# Nanobody variants against a bacterial 8-oxo-dGTP diphosphatase

Target, a bacterial 8-oxo-dGTP diphosphatase: MKKVEVVAAILMHNDEILCAQRAENKLEYISKKFEFPGGKIEAGETHQEALKRELQEELDINPEINELYLTVVHQYPDFELTMHSFVCKMPNRKITLKEHISYVWLKKEDFLELDWAAADLPIVYKMMQDE

Starting nanobody: QVQLVESGGGLVQAGGSLRLSCAASGSLYGILSAGWYRQAPGKQREVVATSTSNGKVSYADSVKGRFTISRDNDKNTVDLQMNNLKPEDTADYYCRAIGKTDNTEWELYWGQGTQVTVSS

Structure prediction before any mutation:
């Protein structure tokens, strides 16, 4: 069983959170799904280093990486994903999409309107439950 | 620029039917998710029906079996068929949608509301 370890950013501005839509992918279970942006941890990187690199590459931003929010272990058909999500406060809503096809800034009560990638759902549910 | 505009509200006797319609004024390229909400006098706004981006339709328990939400993606409209209306359905009804006017950013839009009054 293939195992992948990733980091993800909960990018916050005021009470809105960035939800980014993935591009079309041959793996239908992630194709065009919404997610918290991030990517694979490369050899020798800390979680913070990996997340800073991914945010620069994907969104052209460099926010502070704050606390770990939730680690999710999710079994997809083709691999097991371990995802470490971090709170990242943004000074504004300015981003530049380099890989995602669309995005929306939403308050957490609106999250279930989106078609989320399955591994991101535990983060979504936890945020909706937290006051 | 873009506004959601509700129509079809009014006064109806209990047991009757109304069809609410919601259309965008201005240019929308698409609707990711849409729904109908209502607010009775002195109460908080509540969800009535939603049609989410993955095609799932949900209804409040109080309206299940009586109300039907539908979307027309060609016209970018969202309708609510309301049958067997009851006085407790009296409220302002609001359309809400996540839509986009450009290629990349989705935004949330609310309509201004349409009044439904169900008399006994």
């Amino acid at each position: 069983m293939k195992k992948v370890e990733v980091v993800a950013a909960i990018l916050m501005h005021n009470d809105e959170i960035l939800c980014a839509q993935r591009a079309e992918n041959k793996l239908e279970y992630i194709s065009k799904k919404f997610e918290f942006p991030g990517g694979k941890i490369e050899a020798g990187e800390t979680h913070q280093e990996a997340l800073k690199r991914e945010l620069q590459e994907e969104l052209d931003i460099n926010p502070e990486i704050n606390e770990l929010y939730l680690t999710v272990v999710h079994q997809y058909p083709d691999f097991e994903l371990t995802m470490h999500s971090f709170v990242c406060k943004m000074p504004n809503r300015k981003i530049t999409l380099k890989e995602h096809i669309s995005y929306v800034w939403l308050k957490k009560e609106d999250f279930l309107e989106l078609d989320w990638a399955a591994a991101d759902l535990p983060i979504v549910y936890k945020m909706m439950q937290d006051e | 620029q873009v506004q959601l505009v509700e129509s079809g509200g009014g006064l109806v006797q209990a047991g009757g039917s109304l069809r609410l319609s919601c259309a965008a004024s201005g240019s929308l390229y698409g609707i990711l998710s849409a729904g109908w909400y209502r607010q009775a006098p002195g109460k908080q706004r509540e969800v009535v029906a939603t049609s989410t981006s993955n095609g799932k339709v949900s209804y409040a328990d109080s309206v299940k079996g009586r109300f039907t939400i539908s979307r027309d993606n060609d016209k970018n409209t969202v309708d609510l068929q309301m049958n067997n209306l009851k006085p407790e359905d009296t409220a302002d009804y609001y359309c809400r949608a996540i839509g986009k006017t450009d290629n990349t950013e989705w935004e949330l839009y609310w309509g201004q509301g349409t009044q439904v009054t169900v008399s006994s």

The target site comprised a strand (Ile101 to Leu106), acidic Asp110, Glu113 and Asp115 in and beside a helix, and nearby Phe34, Arg93 and Leu97. All structures and binding outcomes here were computed, not measured. Numbering is sequential along each chain, not an antibody scheme. Replacements were made in the binder, each time on the incumbent, the best design so far.

## 1. L32F, N54Q

Leu32 in CDR1 packed on target Phe34, and Asn54 in CDR2 on target Asp115. With both replaced, the binder plausibly bound far worse, by prediction. Phe32 additionally reached target Leu114 and Gln54 kept its packing, but binder Ser53 lost its hydrogen bond to the Asp115 backbone. The larger side chains may have displaced CDR2.

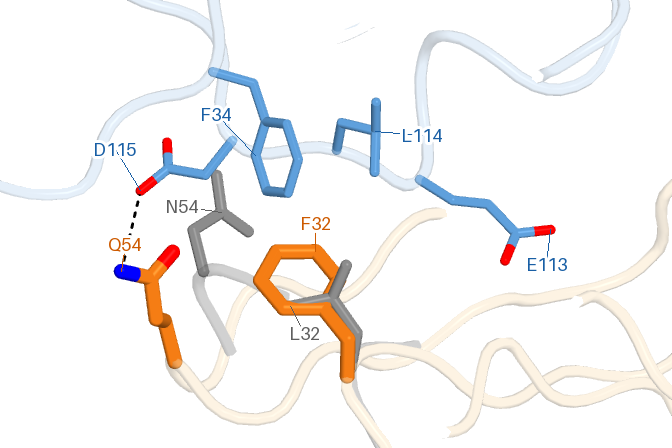
L32F and N54Q beside target Phe34, Leu114 and Asp115, with old side chains gray, new ones orange and target residues blue. These views use one predicted model apiece and draw its polar contacts as dashes; the description keeps to bonds found in a majority of the models.

## 2. S33N, A34E

In CDR1, Ser33 hydrogen-bonded to target Glu113, while Ala34 had no steady contact. Predicted recognition was poorer in this variant. Asn33 added a bond to the Glu113 backbone and Glu34 stayed out of contact, but binder residues 52 to 54 lost contacts, which may have outweighed the gain.

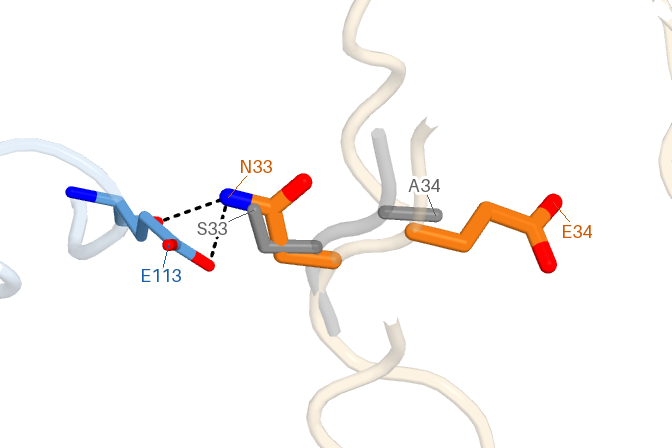
S33N and A34E with target Glu113.

## 3. L32F, R96Y, T104A, E105D

Leu32 touched target Phe34. In CDR3, Arg96 formed salt bridges with target Asp110 and Glu113, Thr104 lay against target Leu97 and Tyr103, and Glu105 paired with target Arg93. Modeling suggested that these replacements greatly loosened binding. No reliable pose emerged, perhaps because both charge pairings were disturbed.

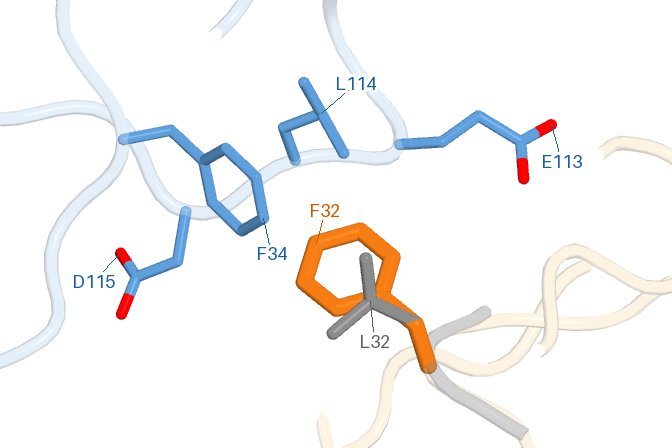
L32F, overlaid on the earlier pose, near target Phe34 and Leu114.

## 4. S33Y, S53G, R96K, E105D

Ser33 and Ser53 hydrogen-bonded to target Glu113, while Arg96 and Glu105 made the salt bridges. With these replacements, expected binding was far worse, and the binder could not be placed confidently. Lysine and aspartate preserved the charges, so reach and shape may have mattered, though the serine replacements could also have been responsible.

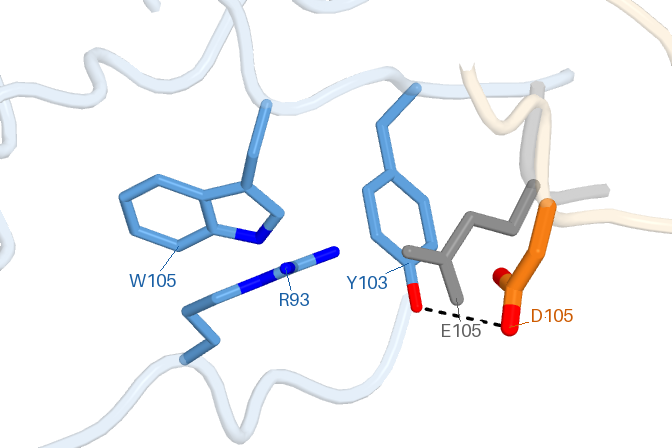
E105D with target Arg93, Tyr103 and Trp105.

## 5. S33N, R96D

Ser33 and Arg96 both engaged target Glu113, and Arg96 also reached target Asp110. This variant's predicted recognition was much poorer. Its pose was uncertain, but aspartate facing two target carboxylates would probably have been repelled.

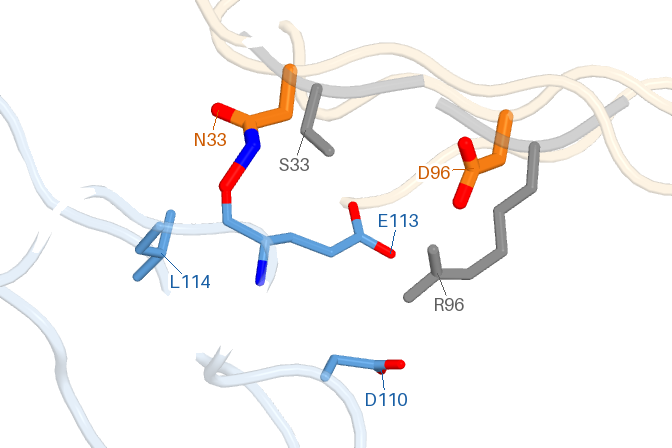
S33N and R96D with target Asp110 and Glu113.

## 6. T104P, W106F

Thr104 and Trp106 both made backbone hydrogen bonds with target Tyr103. Trp106 also packed on target Phe34, Ser102 and Val104 and hydrogen-bonded to Ser102. The modeled complex suggested that the pair tightened binding, and it became the incumbent.

Pro104 and Phe106 kept the packing and backbone bonds. The bond to target Ser102 now came from binder Lys100, and binder Lys56 gained one to the target Leu112 backbone, while Ser53, Asn54 and Ile98 each lost a contact. Proline may have stiffened CDR3 in its bound shape, but neither replacement was tried alone.

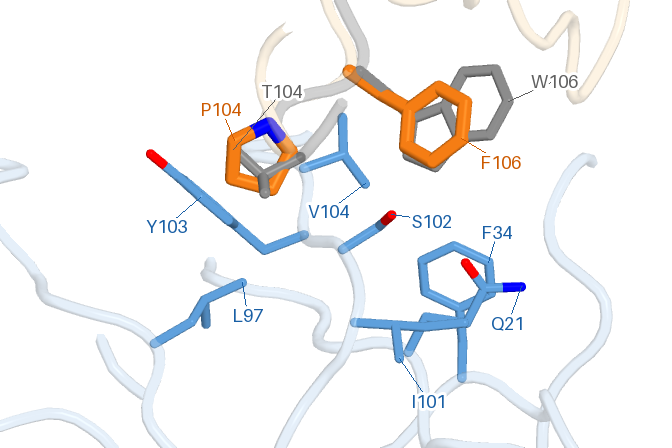
T104P and W106F with target Phe34, Leu97 and Ile101 to Val104.

## 7. T50N, N54K, I98E, E105L

Thr50 grazed target Glu113 and Ile98 packed on it. Asn54 hydrogen-bonded to target Asp115, and Glu105 paired with target Arg93. With all four replaced, the binder was predicted to bind far worse. No dependable pose was found, possibly because Glu98 brought negative charge to an acidic patch while Leu105 removed a salt bridge.

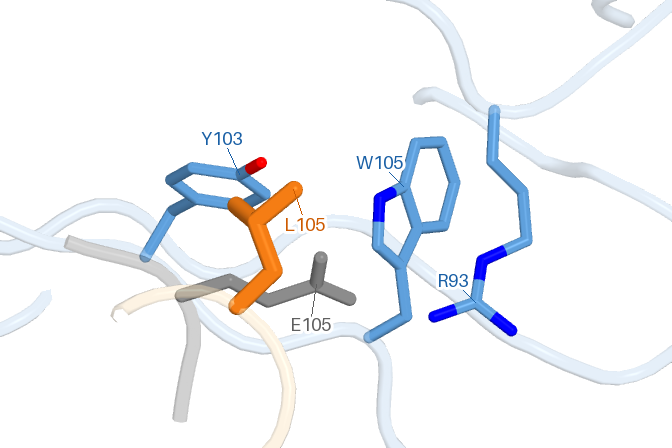
E105L, overlaid on the earlier pose, with target Arg93 and Tyr103.

## 8. L32I, L108I

Leu32 rested on target Phe34, and Leu108 in CDR3 on target Leu106. Computed recognition was better, and both replacements were kept. The isoleucines retained those contacts and Ile32 added target Leu114. Binder Asn54 regained its packing, while Lys56 lost its bond. Phe32 had also reached Leu114, so snug hydrophobic fit perhaps mattered more than that contact itself.

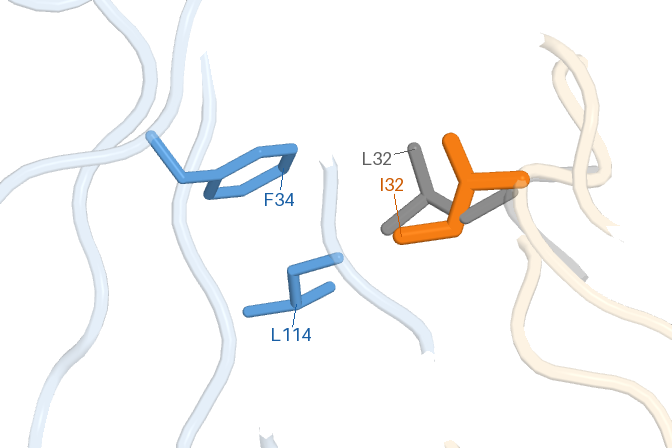
L32I with target Phe34 and Leu114.

## 9. A34M, N54I, G99I, E107R

Asn54 packed on and hydrogen-bonded to target Asp115, while Ala34, Gly99 and Glu107 had no steady target contact. Modeling suggested tighter binding than the incumbent's, and all four replacements were carried forward.

Ile54 kept only the packing, the other three stayed out of contact, and binder Lys56 recovered its bond to target Leu112. The contacts explained little. Altered loop shape, or a more positive binder near an acidic site, may have helped.

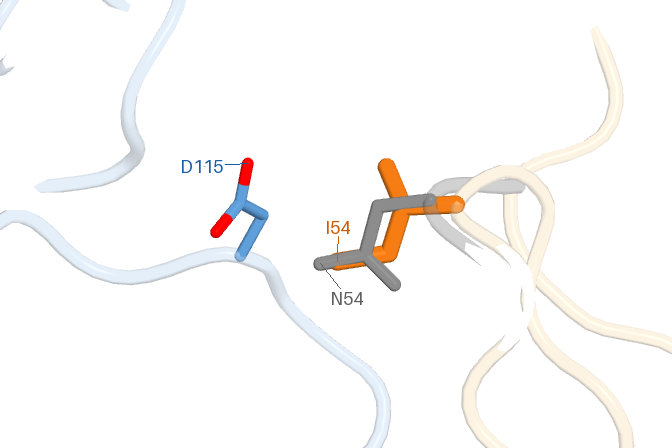
N54I with target Asp115.

## 10. T52G, R96E

Thr52 in CDR2 packed on target Glu113, and Arg96 bridged target Asp110 and Glu113. With both replaced, expected binding was far worse. Gly52 lost contact and Glu96 sat close to the like-charged Glu113, a probable source of repulsion. Binder Tyr37 gained a hydrogen bond to Glu113, but Lys56 lost its bond.

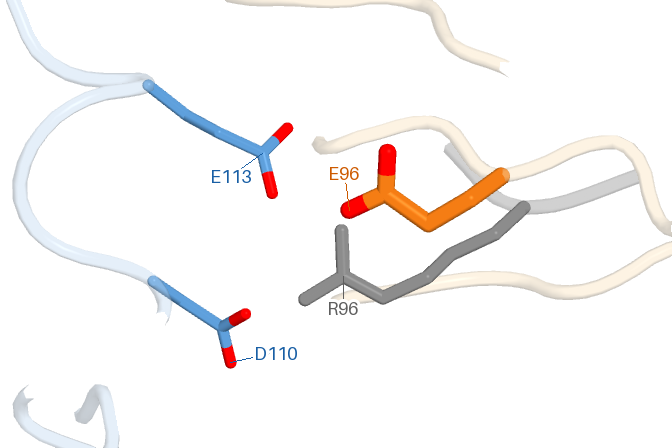
R96E with target Asp110 and Glu113.

## 11. S33N, I54T, R96G, I98L

Ser33, Arg96 and Ile98 surrounded target Glu113, and Ile54 touched target Asp115. Predicted recognition was much poorer. Asn33 kept the serine's contacts, but Thr54 and Gly96 made no steady ones, Leu98 only brushed target Leu106, and Lys56 let go. Losing the salt bridges was probably costly even without added repulsion.

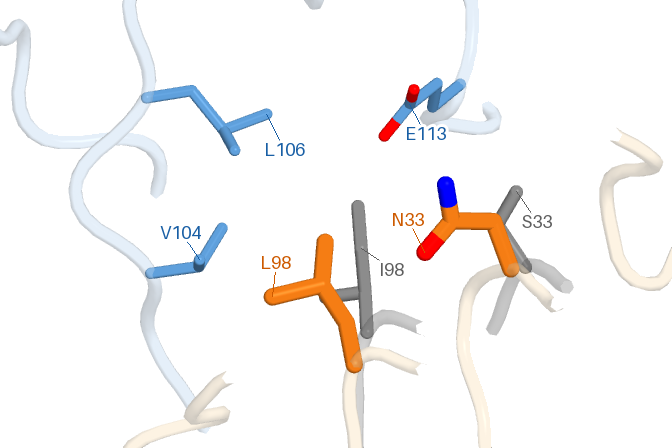
S33N and I98L with target Val104, Leu106 and Glu113.

## 12. I98L, E105M

Ile98 packed on target Glu113, while Glu105 paired with target Arg93 and hydrogen-bonded to target Tyr103. The model suggested that these replacements loosened binding greatly. Leu98 added packing on target Leu106, but Met105 merely rested on Tyr103, and the Lys56 bond disappeared. The missing carboxylate was a likely cause.

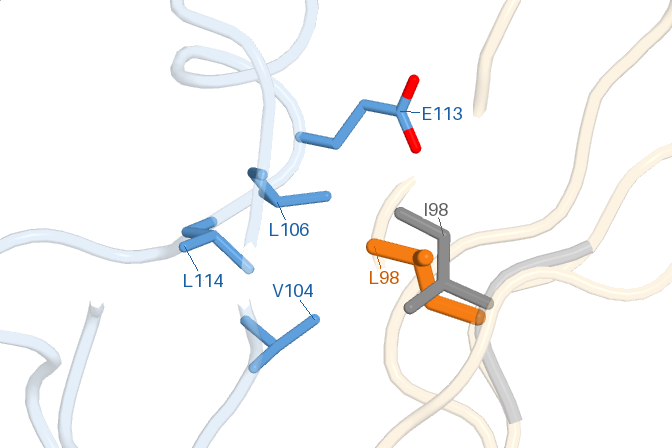
I98L with target Val104, Leu106, Glu113 and Leu114.

## 13. I98R, E105I

Ile98 lay against target Glu113, and Glu105 against target Arg93 and Tyr103. With this pair in place, computed binding was far worse, with no trustworthy pose. Isoleucine could not supply glutamate's polar bonds, and arginine may have crowded binder Arg96.

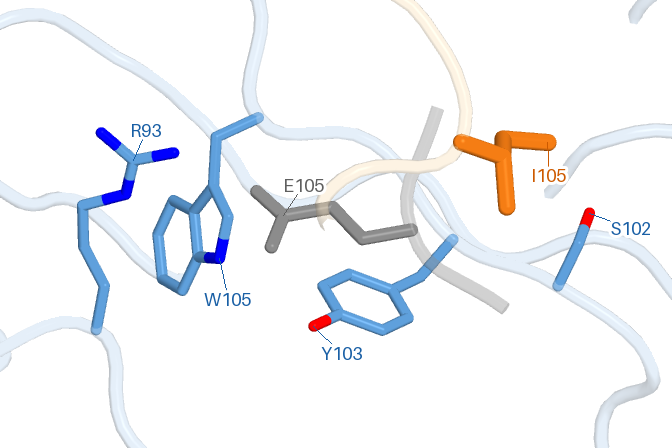
E105I with target Arg93, Ser102 and Tyr103.

## 14. I54H, P104R, F106Q, I108W

Ile54 touched target Asp115, while Pro104, Phe106 and Ile108 lined the target strand from Ser102 to Leu106. Modeled recognition was much poorer, and the pose was unresolved. Polar groups at 104 and 106 and a bulky ring at 108 may have spoiled the hydrophobic fit.

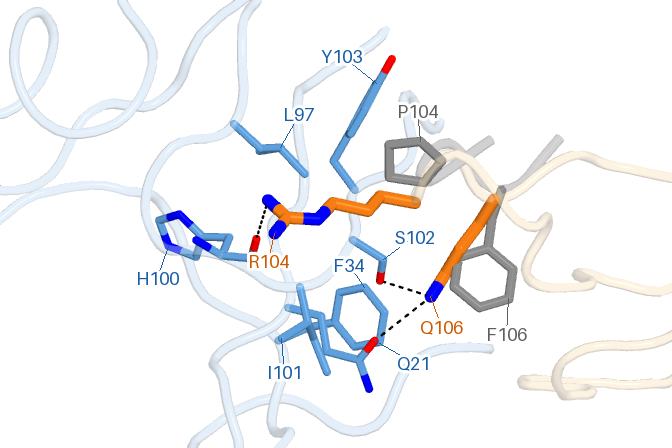
P104R and F106Q with target Phe34, Leu97, Ser102 and Tyr103.

## 15. T52K, I98M

Thr52 and Ile98 both packed on target Glu113. The modeled complex suggested that replacing them loosened binding. Both contacts survived, Met98 added target Leu106, and Lys52 bonded to the target Leu112 backbone as binder Lys56 lost that bond. The contacts did not explain the decline.

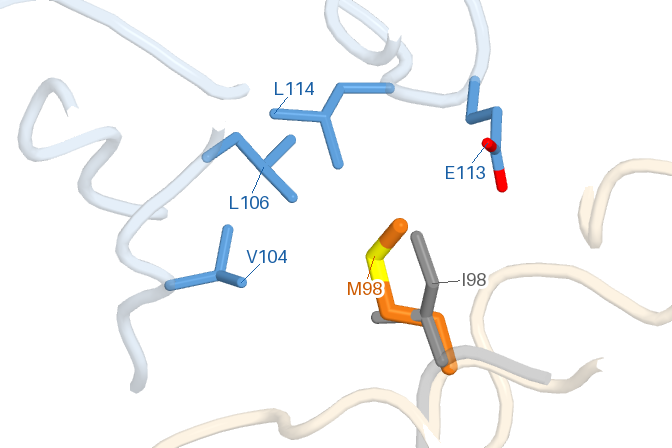
I98M with target Val104, Leu106, Glu113 and Leu114.

## 16. T50F, R96Y, K100V, P104W

Thr50 had no steady contact, and Lys100 skimmed target Ile101 and Ser102. Arg96 bridged target Asp110 and Glu113, and Pro104 packed on target Leu97 and Tyr103. With these replaced, the binder was expected to bind far worse. No convincing pose emerged, and the lost positive charge and added bulk were both plausible causes.

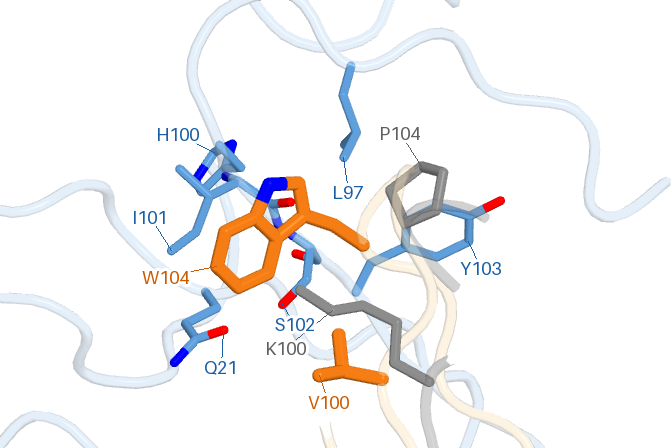
K100V and P104W, overlaid on the earlier pose, with target Leu97 and Ile101 to Tyr103.

## 17. T52D, P104L

Thr52 packed on target Glu113, and Pro104 on target Leu97 and Tyr103. Predicted recognition was poorer. Both new residues kept the old contacts, though the Lys56 bond was lost. Aspartate may have been unfavorable beside Glu113, or leucine may have left CDR3 more flexible.

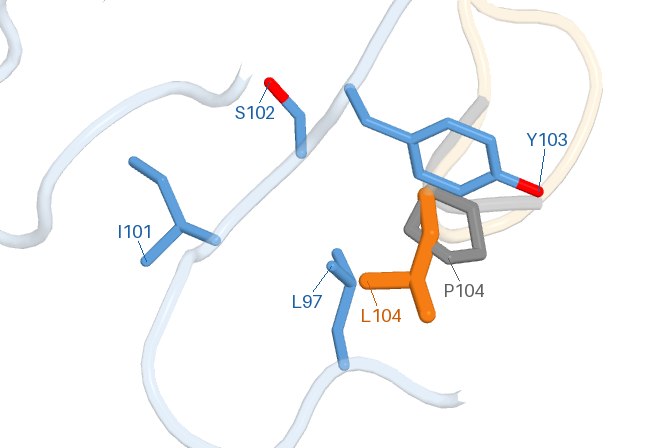
P104L with target Leu97 and Ile101 to Tyr103.

## 18. S33R, F106L

Ser33 hydrogen-bonded to target Glu113, and Phe106 packed on target Phe34, Ser102 and Val104. Modeling suggested much looser binding than the incumbent's. Binder Leu106 kept the ring's contacts and added packing on target Tyr103, while Arg33 bonded to the Glu113 backbone without forming a salt bridge.

Binder Tyr37 and Lys56 gained polar contacts, but Ile32, Thr52 and Ile54 lost packing. Arginine's bulk may have pushed the loops away, or leucine may have filled the ring's space poorly.

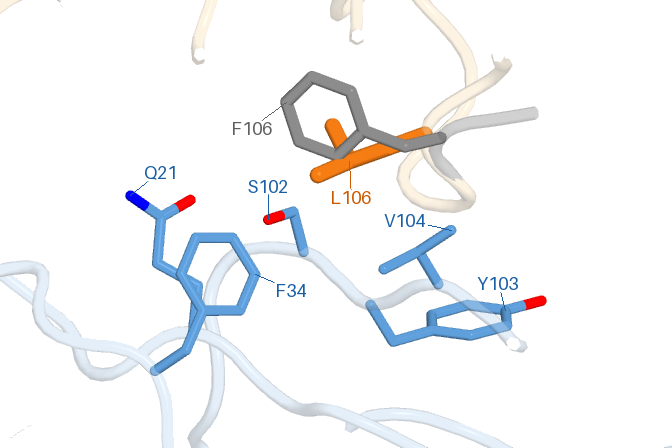
F106L with target Phe34 and Ser102 to Val104.

## The best design and what the target favored

Variant 9 was the best overall, predicted to bind far better than the starting nanobody. It carried L32I, A34M, N54I, G99I, T104P, W106F, E107R and L108I.

Final sequence: QVQLVESGGGLVQAGGSLRLSCAASGSLYGIISMGWYRQAPGKQREVVATSTSIGKVSYADSVKGRFTISRDNDKNTVDLQMNNLKPEDTADYYCRAIIKTDNPEFRIYWGQGTQVTVSS

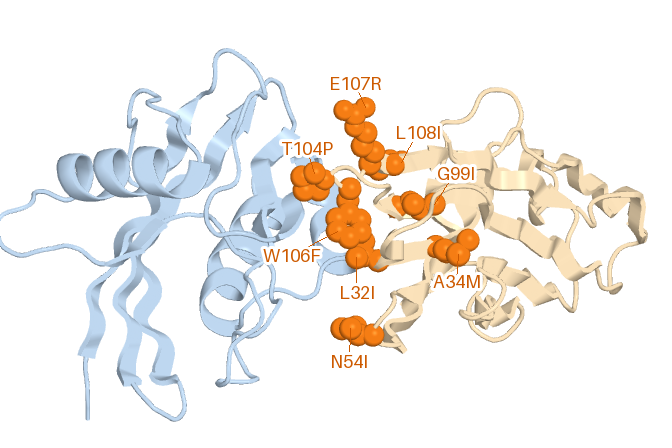
The final complex, target pale blue and binder pale orange, with side chains that differ from the start as orange spheres.

The predictions favored two charged anchors on the binder: Arg96 against target Asp110 and Glu113, and Glu105 against target Arg93 and Tyr103. Every variant that replaced either was predicted to bind far worse, even with charge preserved, although each also carried other replacements.

Along the target strand, the predictions favored backbone pairing with Tyr103 and close hydrophobic packing, supplied by binder Pro104, an aromatic ring at 106 and Ile108. Around target Glu113, they favored a small hydrogen-bonding Ser33 and compact, branched Thr52 and Ile98. Binder Ile32 covered target Phe34 and Leu114, and Ile54 rested on target Asp115.

The changes to avoid, by these predictions, were acids facing target Glu113, larger side chains at binder positions 32 and 33, and loss of either salt-bridging residue. Extra contacts alone did not reliably improve modeled binding.